Side-chain replacements in a nanobody against a PIN domain-containing protein

Target, from the Parcubacteria group: MSATEKLLKVFLDTSALLSGLNSPLGASGLILSFFKLEKIQIVISQDVIEEAERALKNKFPLLRTALLDFLVSHPVITKKINSTELRRASSLLFTEDAPILAGALKGRVDVLVTLDKKFETMIKNKVKFEVLSPGEFLKKYKSELQS

Starting nanobody, numbered sequentially along its chain: QVQLVESGGGLVQAGDSLRLSCAASGRTDDILIIAWFRQAPGKEREFVAAISWESGFTYYADSVRGRFTISKDNAKNTVNLRMNSLKSEDTAIYYCAADLPRTYYNSSRRSRLDYWGQGTQVTVSS

Structure prediction before any mutation:
């Protein structure tokens, strides 16, 4: 059958993405390795890309190369969060982290991975998708993704 | 759809400079990245430089860093590759390519850019 196998859809915020690129053997780095092996699909927003580029600027040549390699490996990229989408996310989370939530909602993801424990705690019970740290993601999914 | 046309190739002496241009037309507001690749006879195509369409953020292969400069001319929807201090090993057909963001899920991700130009020959003689 030609039916497409459904991959777990994982949203990364900017810090999780950059952490994974900078430390390939760390938890976020292993998540990126599952993406490269086509075991999961990664979702990011255009805002995440632009924030990552600003953080790197003209520095960190190895990270710049890793970011390009990641982008041309074709993660799903949602368009920029508009004001309506931001207002919706803000109604669920009244903090500066609302754009992260808006991106995950727009991407209709299965899991949002974040290094921000406060953010994770605040939204875990307000959304239908899982909200996990990189370490928690591996604890739950690593065995399944390695089989 | 996006169409890409390269220009500016030619024959130059080692140490010379040359400027390649990649003119983009069609649905250019959807472009994520414009990149230059090159291919010498009998070798695999290799990455040279790239620029993020919206932000202008640049990427370079180590072999060209410091010698080549990629830039975008927003008024002309053109990406330029200024090549300084050219060496015989820079001899190749240079291709410009564009990648668009994937906005939907699929089970197969190919590491290929979406649109390619026809290429322009650069020959560096000693």
């Amino acid at each position: 059958m030609s039916a497409t196998e459904k991959l777990l859809k994982v949203f990364l915020d900017t810090s999780a993405l950059l952490s994974g690129l900078n430390s390939p053997l760390g938890a976020s780095g292993l998540i990126l390795s599952f993406f490269k092996l086509e075991k999961i699909q990664i979702v990011i927003s255009q805002d995440v890309i632009e924030e990552a580029e600003r953080a790197l600027k003209n520095k960190f040549p190895l990270l710049r190369t890793a970011l390009l390699d990641f982008l041309v490996s074709h993660p799903v990229i949602t368009k920029k969060i508009n004001s309506t989408e931001l207002r919706r996310a803000s109604s669920l989370l009244f903090t500066e982290d609302a754009p992260i939530l808006a991106g995950a909602l727009k991407g209709r993801v299965d899991v949002l991975v974040t290094l921000d424990k406060k953010f994770e705690t605040m939204i875990k019970n307000k959304v239908k998708f899982e909200v996990l740290s990189p370490g928690e993601f591996l604890k739950k999914y690593k065995s399944e993704l390695q089989s | 759809q996006v169409q890409l046309v390269e220009s500016g190739g030619g024959l130059v002496q080692a140490g010379d400079s040359l400027r390649l241009s990649c003119a983009a037309s069609g649905r250019t507001d959807d472009i994520l990245i414009i990149a230059w690749f090159r291919q010498a006879p009998g070798k695999e195509r290799e990455f040279v430089a790239a620029i993020s369409w919206e932000s202008g953020f640049t990427y370079y292969a180590d072999s060209v860093r410091g010698r080549f400069t990629i830039s975008k001319d927003n008024a002309k929807n053109t990406v330029n590759l200024r090549m300084n201090s050219l060496k015989s090993e820079d001899t190749a057909i240079y291709y410009c390519a564009a990648d668009l963001p994937r906005t939907y899920y699929n089970s197969s991700r190919r590491s290929r850019l979406d649109y390619w130009g026809q290429g322009t020959q650069v020959t560096v003689s000693s």

The site included a helical surface bearing the target's E53, R64, L68 and L71, and a neighbouring loop and strand bearing H74 and I77. The nanobody's CDR2 lay against the helices, CDR3 ran along the loop and strand, and CDR1 touched L71 and I77. All structures and binding effects described here were computed, and none was measured in a laboratory. Each variant was compared with the parent, the best design up to that point.

Variant 1. The replacement was D to L at position 99, in CDR3, where the aspartate hydrogen-bonded to the target's H74. The variant was predicted to bind more tightly and became the parent. L99 rested against the target's L71, and the nanobody's P101 shifted from I77 to K79, while its R109 lost contact with F35. Burying leucine against leucine was probably worth more than the polar bond given up.

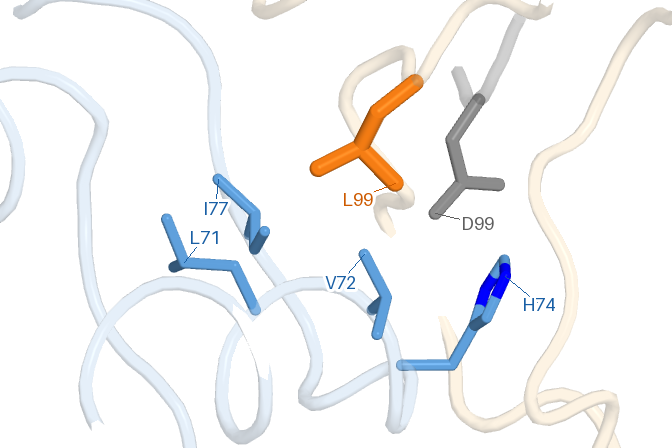
D to L at position 99, with the old side chain gray, the new one orange, and the target's L71, V72, H74 and I77 blue. Here and below, any dashes link polar atoms that lie close in one sampled model; the text follows the consensus of the predictions, so the two can differ.

Variant 2. S became T at position 111, a CDR3 residue that only grazed the target's H74. Predicted binding was essentially unchanged, and the parent stayed. Threonine made no lasting contact, so its extra methyl group apparently had nothing to cover.

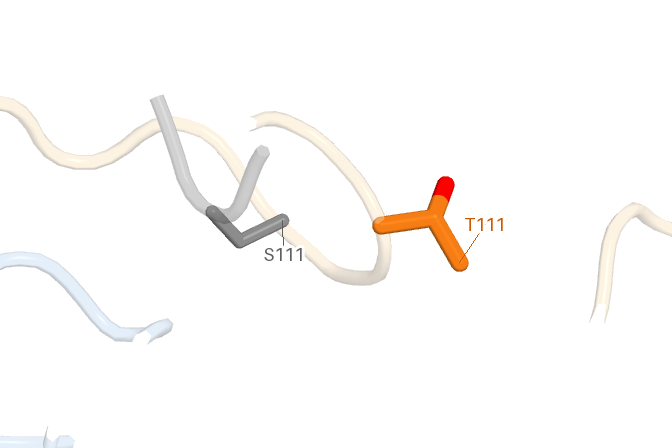
S to T at position 111, the old binder overlaid on the new pose, with no target residue near enough to draw.

Variant 3. L was changed to E at position 32, in CDR1, where leucine lay against the target's Q46 and I77. This variant was predicted to bind far more weakly and was dropped. It could not be placed reliably on the target. A carboxylate was probably costly to bury beside isoleucine.

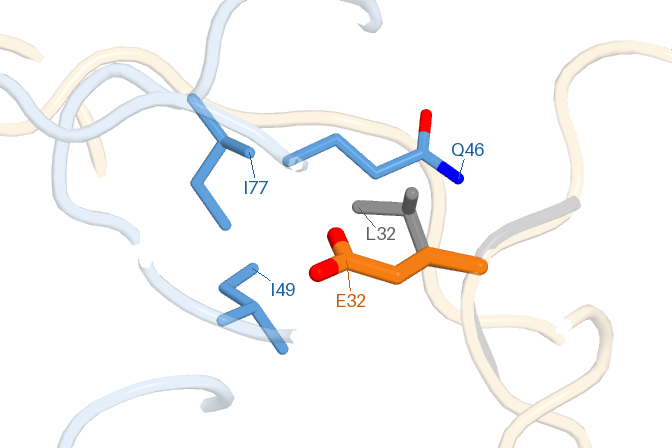
L to E at position 32, overlaid on the parent's pose near the target's Q46, I49 and I77.

Variant 4. D to T at position 30 replaced a CDR1 aspartate that formed a salt bridge with the target's K79. Much weaker binding was predicted, so aspartate was retained. No dependable binding geometry emerged. Threonine is uncharged, and losing the charge pair may have loosened this edge of the interface.

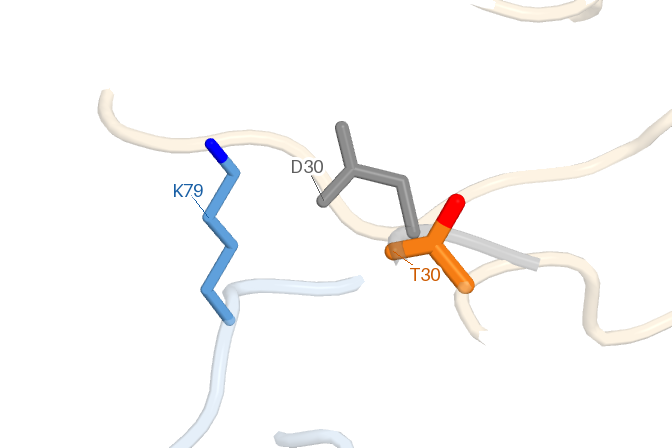
D to T at position 30, beside the target's K79.

Variant 5. R became N at position 109, in CDR3, where arginine had a salt bridge to the target's E38. The variant was predicted to bind about as tightly as the parent, which was kept. Asparagine merely brushed H74. The lost bridge evidently added little, perhaps because water competed for both charges.

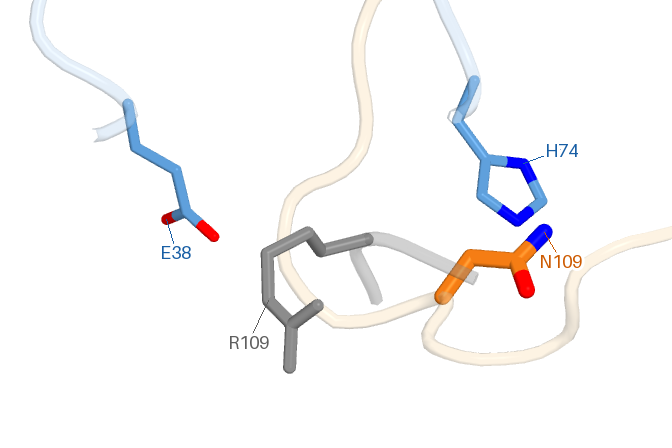
R to N at position 109, with the target's E38 and H74.

Variant 6. This combined S to L at position 55 in CDR2 with R to Y at position 102 and Y to R at position 105 in CDR3. S55 had hydrogen-bonded to the target's E53, R102 had bonded to H74 and the I77 backbone, and Y105 had leaned on L7 and Q41. Predicted binding weakened sharply, and the set was discarded. L55 lay against E50, Y102 kept only the backbone bond, and R105 found no stable partner. The lost bonds to E53 and H74 were plausible causes, but no replacement could be blamed individually.

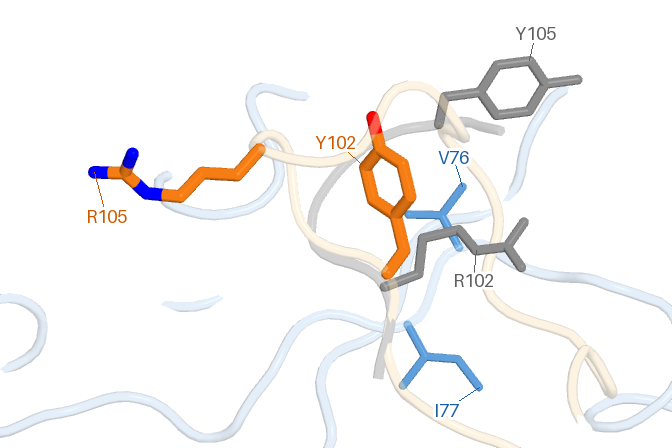
Y to R at position 105 and R to Y at position 102, the old binder overlaid on the new pose near the target's V76 and I77.

Variant 7. The replacement was R to H at position 110, in CDR3, where arginine had only marginal contact with the target's H74. The prediction hardly moved, and the parent stood. Histidine did not engage the target consistently, suggesting that neither side chain contributed much.

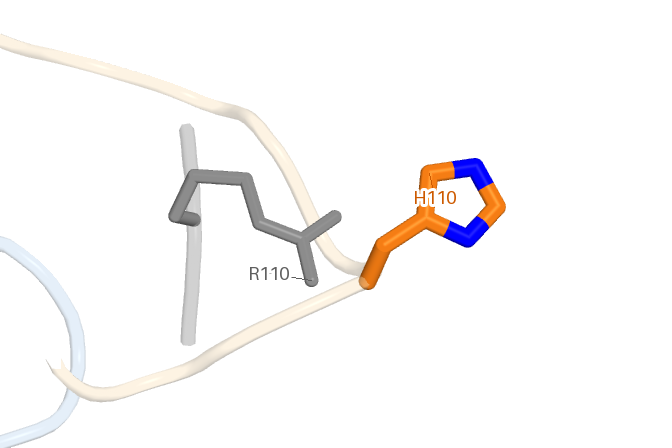
R to H at position 110, the old binder overlaid on the new pose, with no target residue within drawing range.

Variant 8. S was changed to N at position 52, where the CDR2 serine hydrogen-bonded to the target's E53. Tighter binding was predicted, making this the new parent. Asparagine kept the bond and also packed against E53, so the larger amide probably fitted the glutamate more closely. Elsewhere, the nanobody's L99 reached V72 and its P101 returned to I77, while its L32 left Q46 and I77.

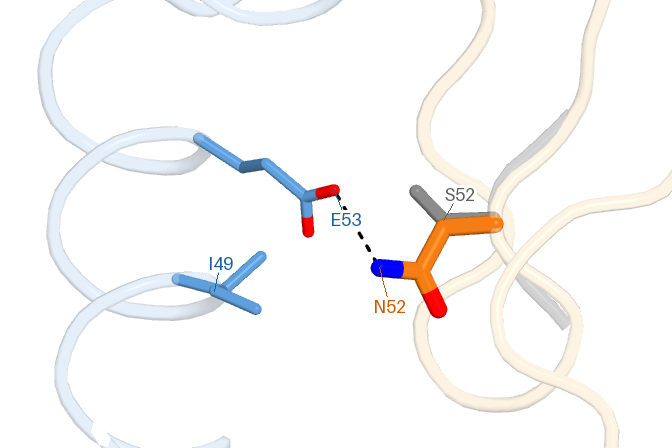
S to N at position 52, beside the target's I49 and E53.

Variant 9. The replacements were E to D at position 54 in CDR2, and P to I at position 101 and S to G at position 107 in CDR3. E54 had no persistent contact, P101 sat against the target's I77, and S107 skimmed T4 and E38. The variant was predicted to bind more tightly, and all three were carried forward. I101 still packed against I77, while D54 only brushed Q46 and E50, and G107 brushed E38. Isoleucine may have matched that nonpolar spot better, but its effect was never isolated.

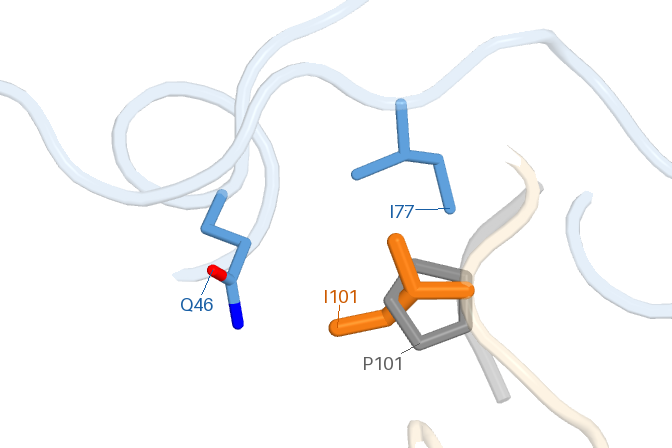
P to I at position 101, with the target's Q46 and I77.

Variant 10. R became Q at position 112, in CDR3. The arginine formed a salt bridge with the target's D69, lay against V72 and bonded through its backbone to H74. Predicted binding stayed about level, so the parent remained. Glutamine kept only the backbone bond, implying that the arginine's side-chain contacts were dispensable.

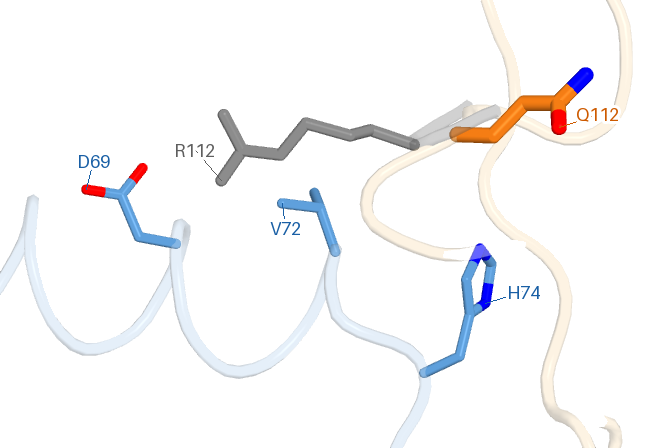
R to Q at position 112, near the target's D69, V72 and H74.

Variant 11. Y to R at position 59 replaced a CDR2 ring that lay across the target's R64 and L68. The variant was predicted to bind much more weakly and was set aside. Its placement on the target was uncertain. Arginine probably covered L68 poorly and was repelled by R64.

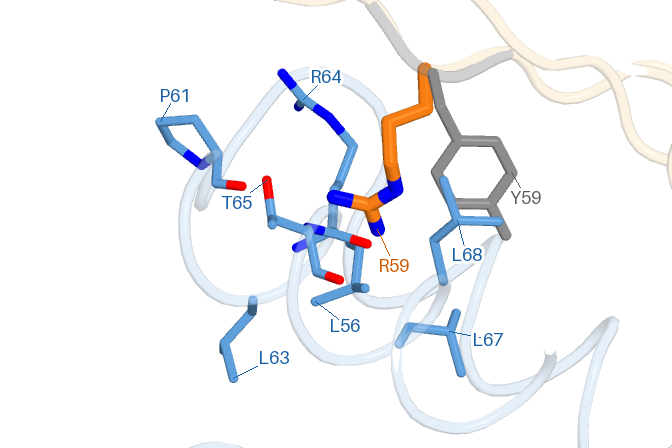
Y to R at position 59, overlaid on the parent's pose near the target's L56, R64, L67 and L68.

Variant 12. Y was changed to N at position 105, where the CDR3 tyrosine touched the target's L7 and Q41 and hydrogen-bonded to E38. No appreciable change in binding was predicted, and tyrosine stayed. Asparagine bonded to T4 and packed against T4 and Q41, which may have offset the loss of the ring.

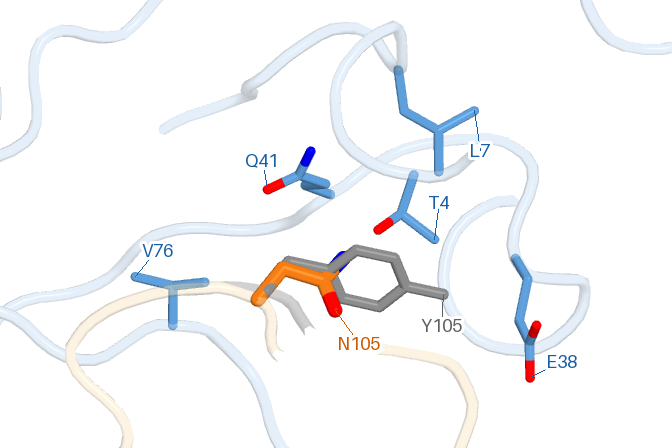
Y to N at position 105, among the target's T4, L7, E38, Q41 and V76.

Variant 13. This joined D to E at position 29 and I to S at position 33, in CDR1, with S to P at position 55, in CDR2. D29 had no regular partner, I33 lightly touched the target's L68 and L71, and S55 hydrogen-bonded to E53. Far weaker binding was predicted, and none was kept. No trustworthy complex was obtained. Proline cannot donate the bond to E53, and serine offers little nonpolar surface at position 33, but these effects could not be separated.

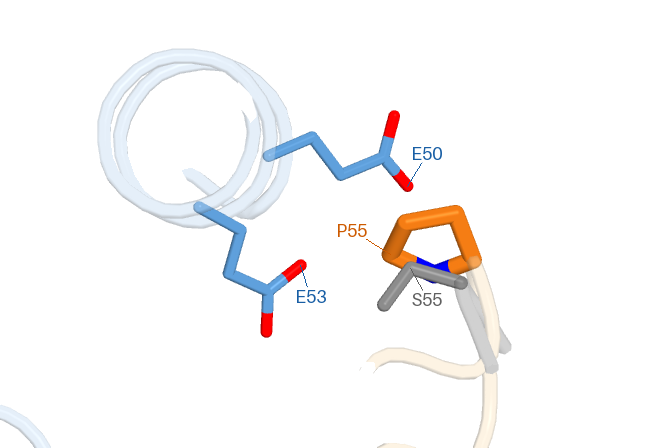
S to P at position 55, overlaid on the parent's pose beside the target's E50 and E53.

Variant 14. F became D at position 57, in CDR2, where the ring packed against the target's E53, K57 and R64. Predicted binding fell steeply, leaving the parent in place. The variant had no well-defined position on the target. Despite the basic neighbours, aspartate probably could not replace the ring's broad contact, and it may have repelled E53.

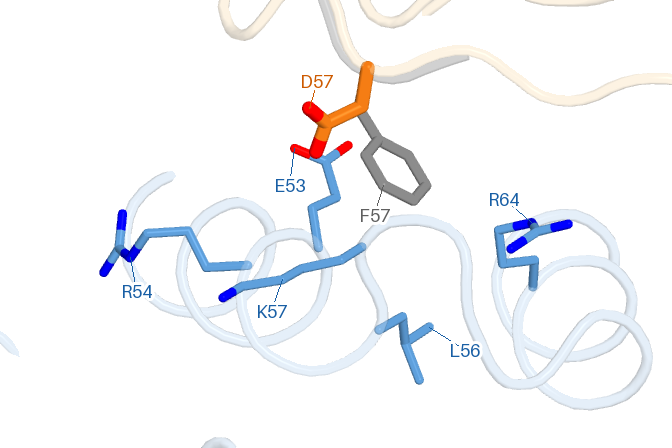
F to D at position 57, overlaid on the parent's pose near the target's E53, L56, K57 and R64.

Variant 15. The replacement was R to Y at position 112, the CDR3 arginine contacting the target's D69, V72 and H74. Binding was predicted to be comparable, and the parent was retained. Tyrosine kept the V72 contact and the backbone bond to H74, but lacked the salt bridge. As with glutamine, the side chain's identity seemed to matter little.

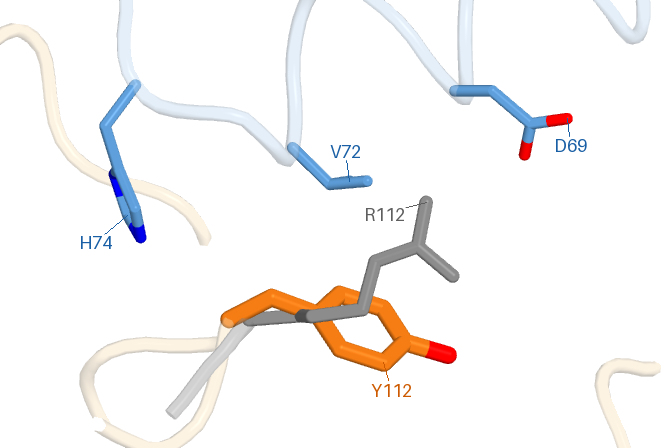
R to Y at position 112, with the target's D69, V72 and H74.

Variant 16. Y was changed to S at position 105, removing the CDR3 ring that met the target's L7, E38 and Q41. The variant was predicted to bind much like the parent and was not adopted. Serine hydrogen-bonded to Q41, again suggesting that a small polar residue sufficed here.

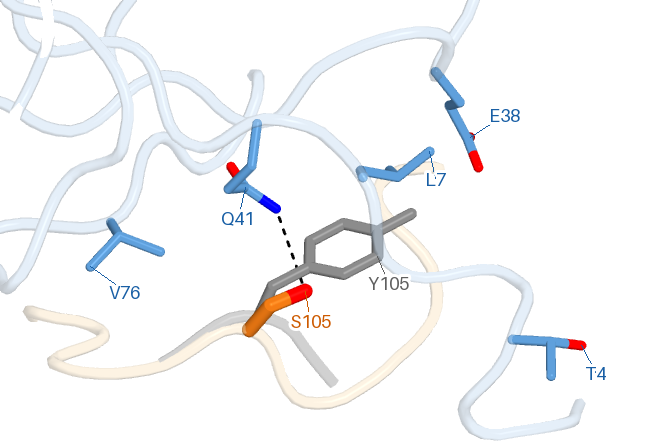
Y to S at position 105, near the target's T4, L7, E38, Q41 and V76.

Variant 17. L became I at position 32, where the CDR1 leucine now rested on the target's L71. Weaker binding was predicted, so leucine stayed. I32 contacted I77 instead, while the nanobody's I101 moved from I77 to K79 and its L99 lost V72. Branching nearer the backbone probably disturbed this nonpolar cluster.

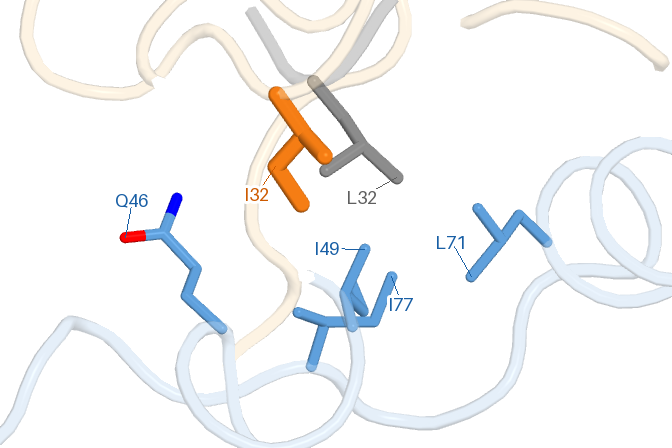
L to I at position 32, among the target's Q46, I49, L71 and I77.

The best design was variant 9, which carried N52, D54, L99, I101 and G107. It was predicted to bind far more tightly than the starting nanobody, with a confidently modelled interface.

Final sequence: QVQLVESGGGLVQAGDSLRLSCAASGRTDDILIIAWFRQAPGKEREFVAAINWDSGFTYYADSVRGRFTISKDNAKNTVNLRMNSLKSEDTAIYYCAALLIRTYYNGSRRSRLDYWGQGTQVTVSS

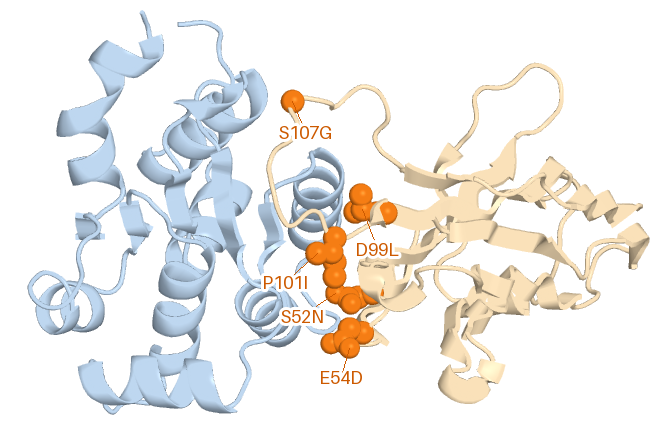
The final complex, with the target pale blue, the nanobody pale orange and side chains that differ from the start as orange spheres.

The predictions favored nonpolar cover for the target's L71, V72 and I77, supplied by the nanobody's L32, L99 and I101. They also favored aromatic rings at nanobody positions 57 and 59 over the target's K57, R64 and L68, asparagine at position 52 against E53, and aspartate at position 30 opposite K79. The nanobody's S55 and R102 looked worth keeping for their bonds to E53 and H74, although neither was changed alone. Its positions 105 and 109 to 112 tolerated every single replacement tried, even when salt bridges were lost. The changes to avoid, on these predictions, were charged side chains at positions 32, 57 and 59, loss of the acid at position 30, and even the modest change from leucine to isoleucine at position 32.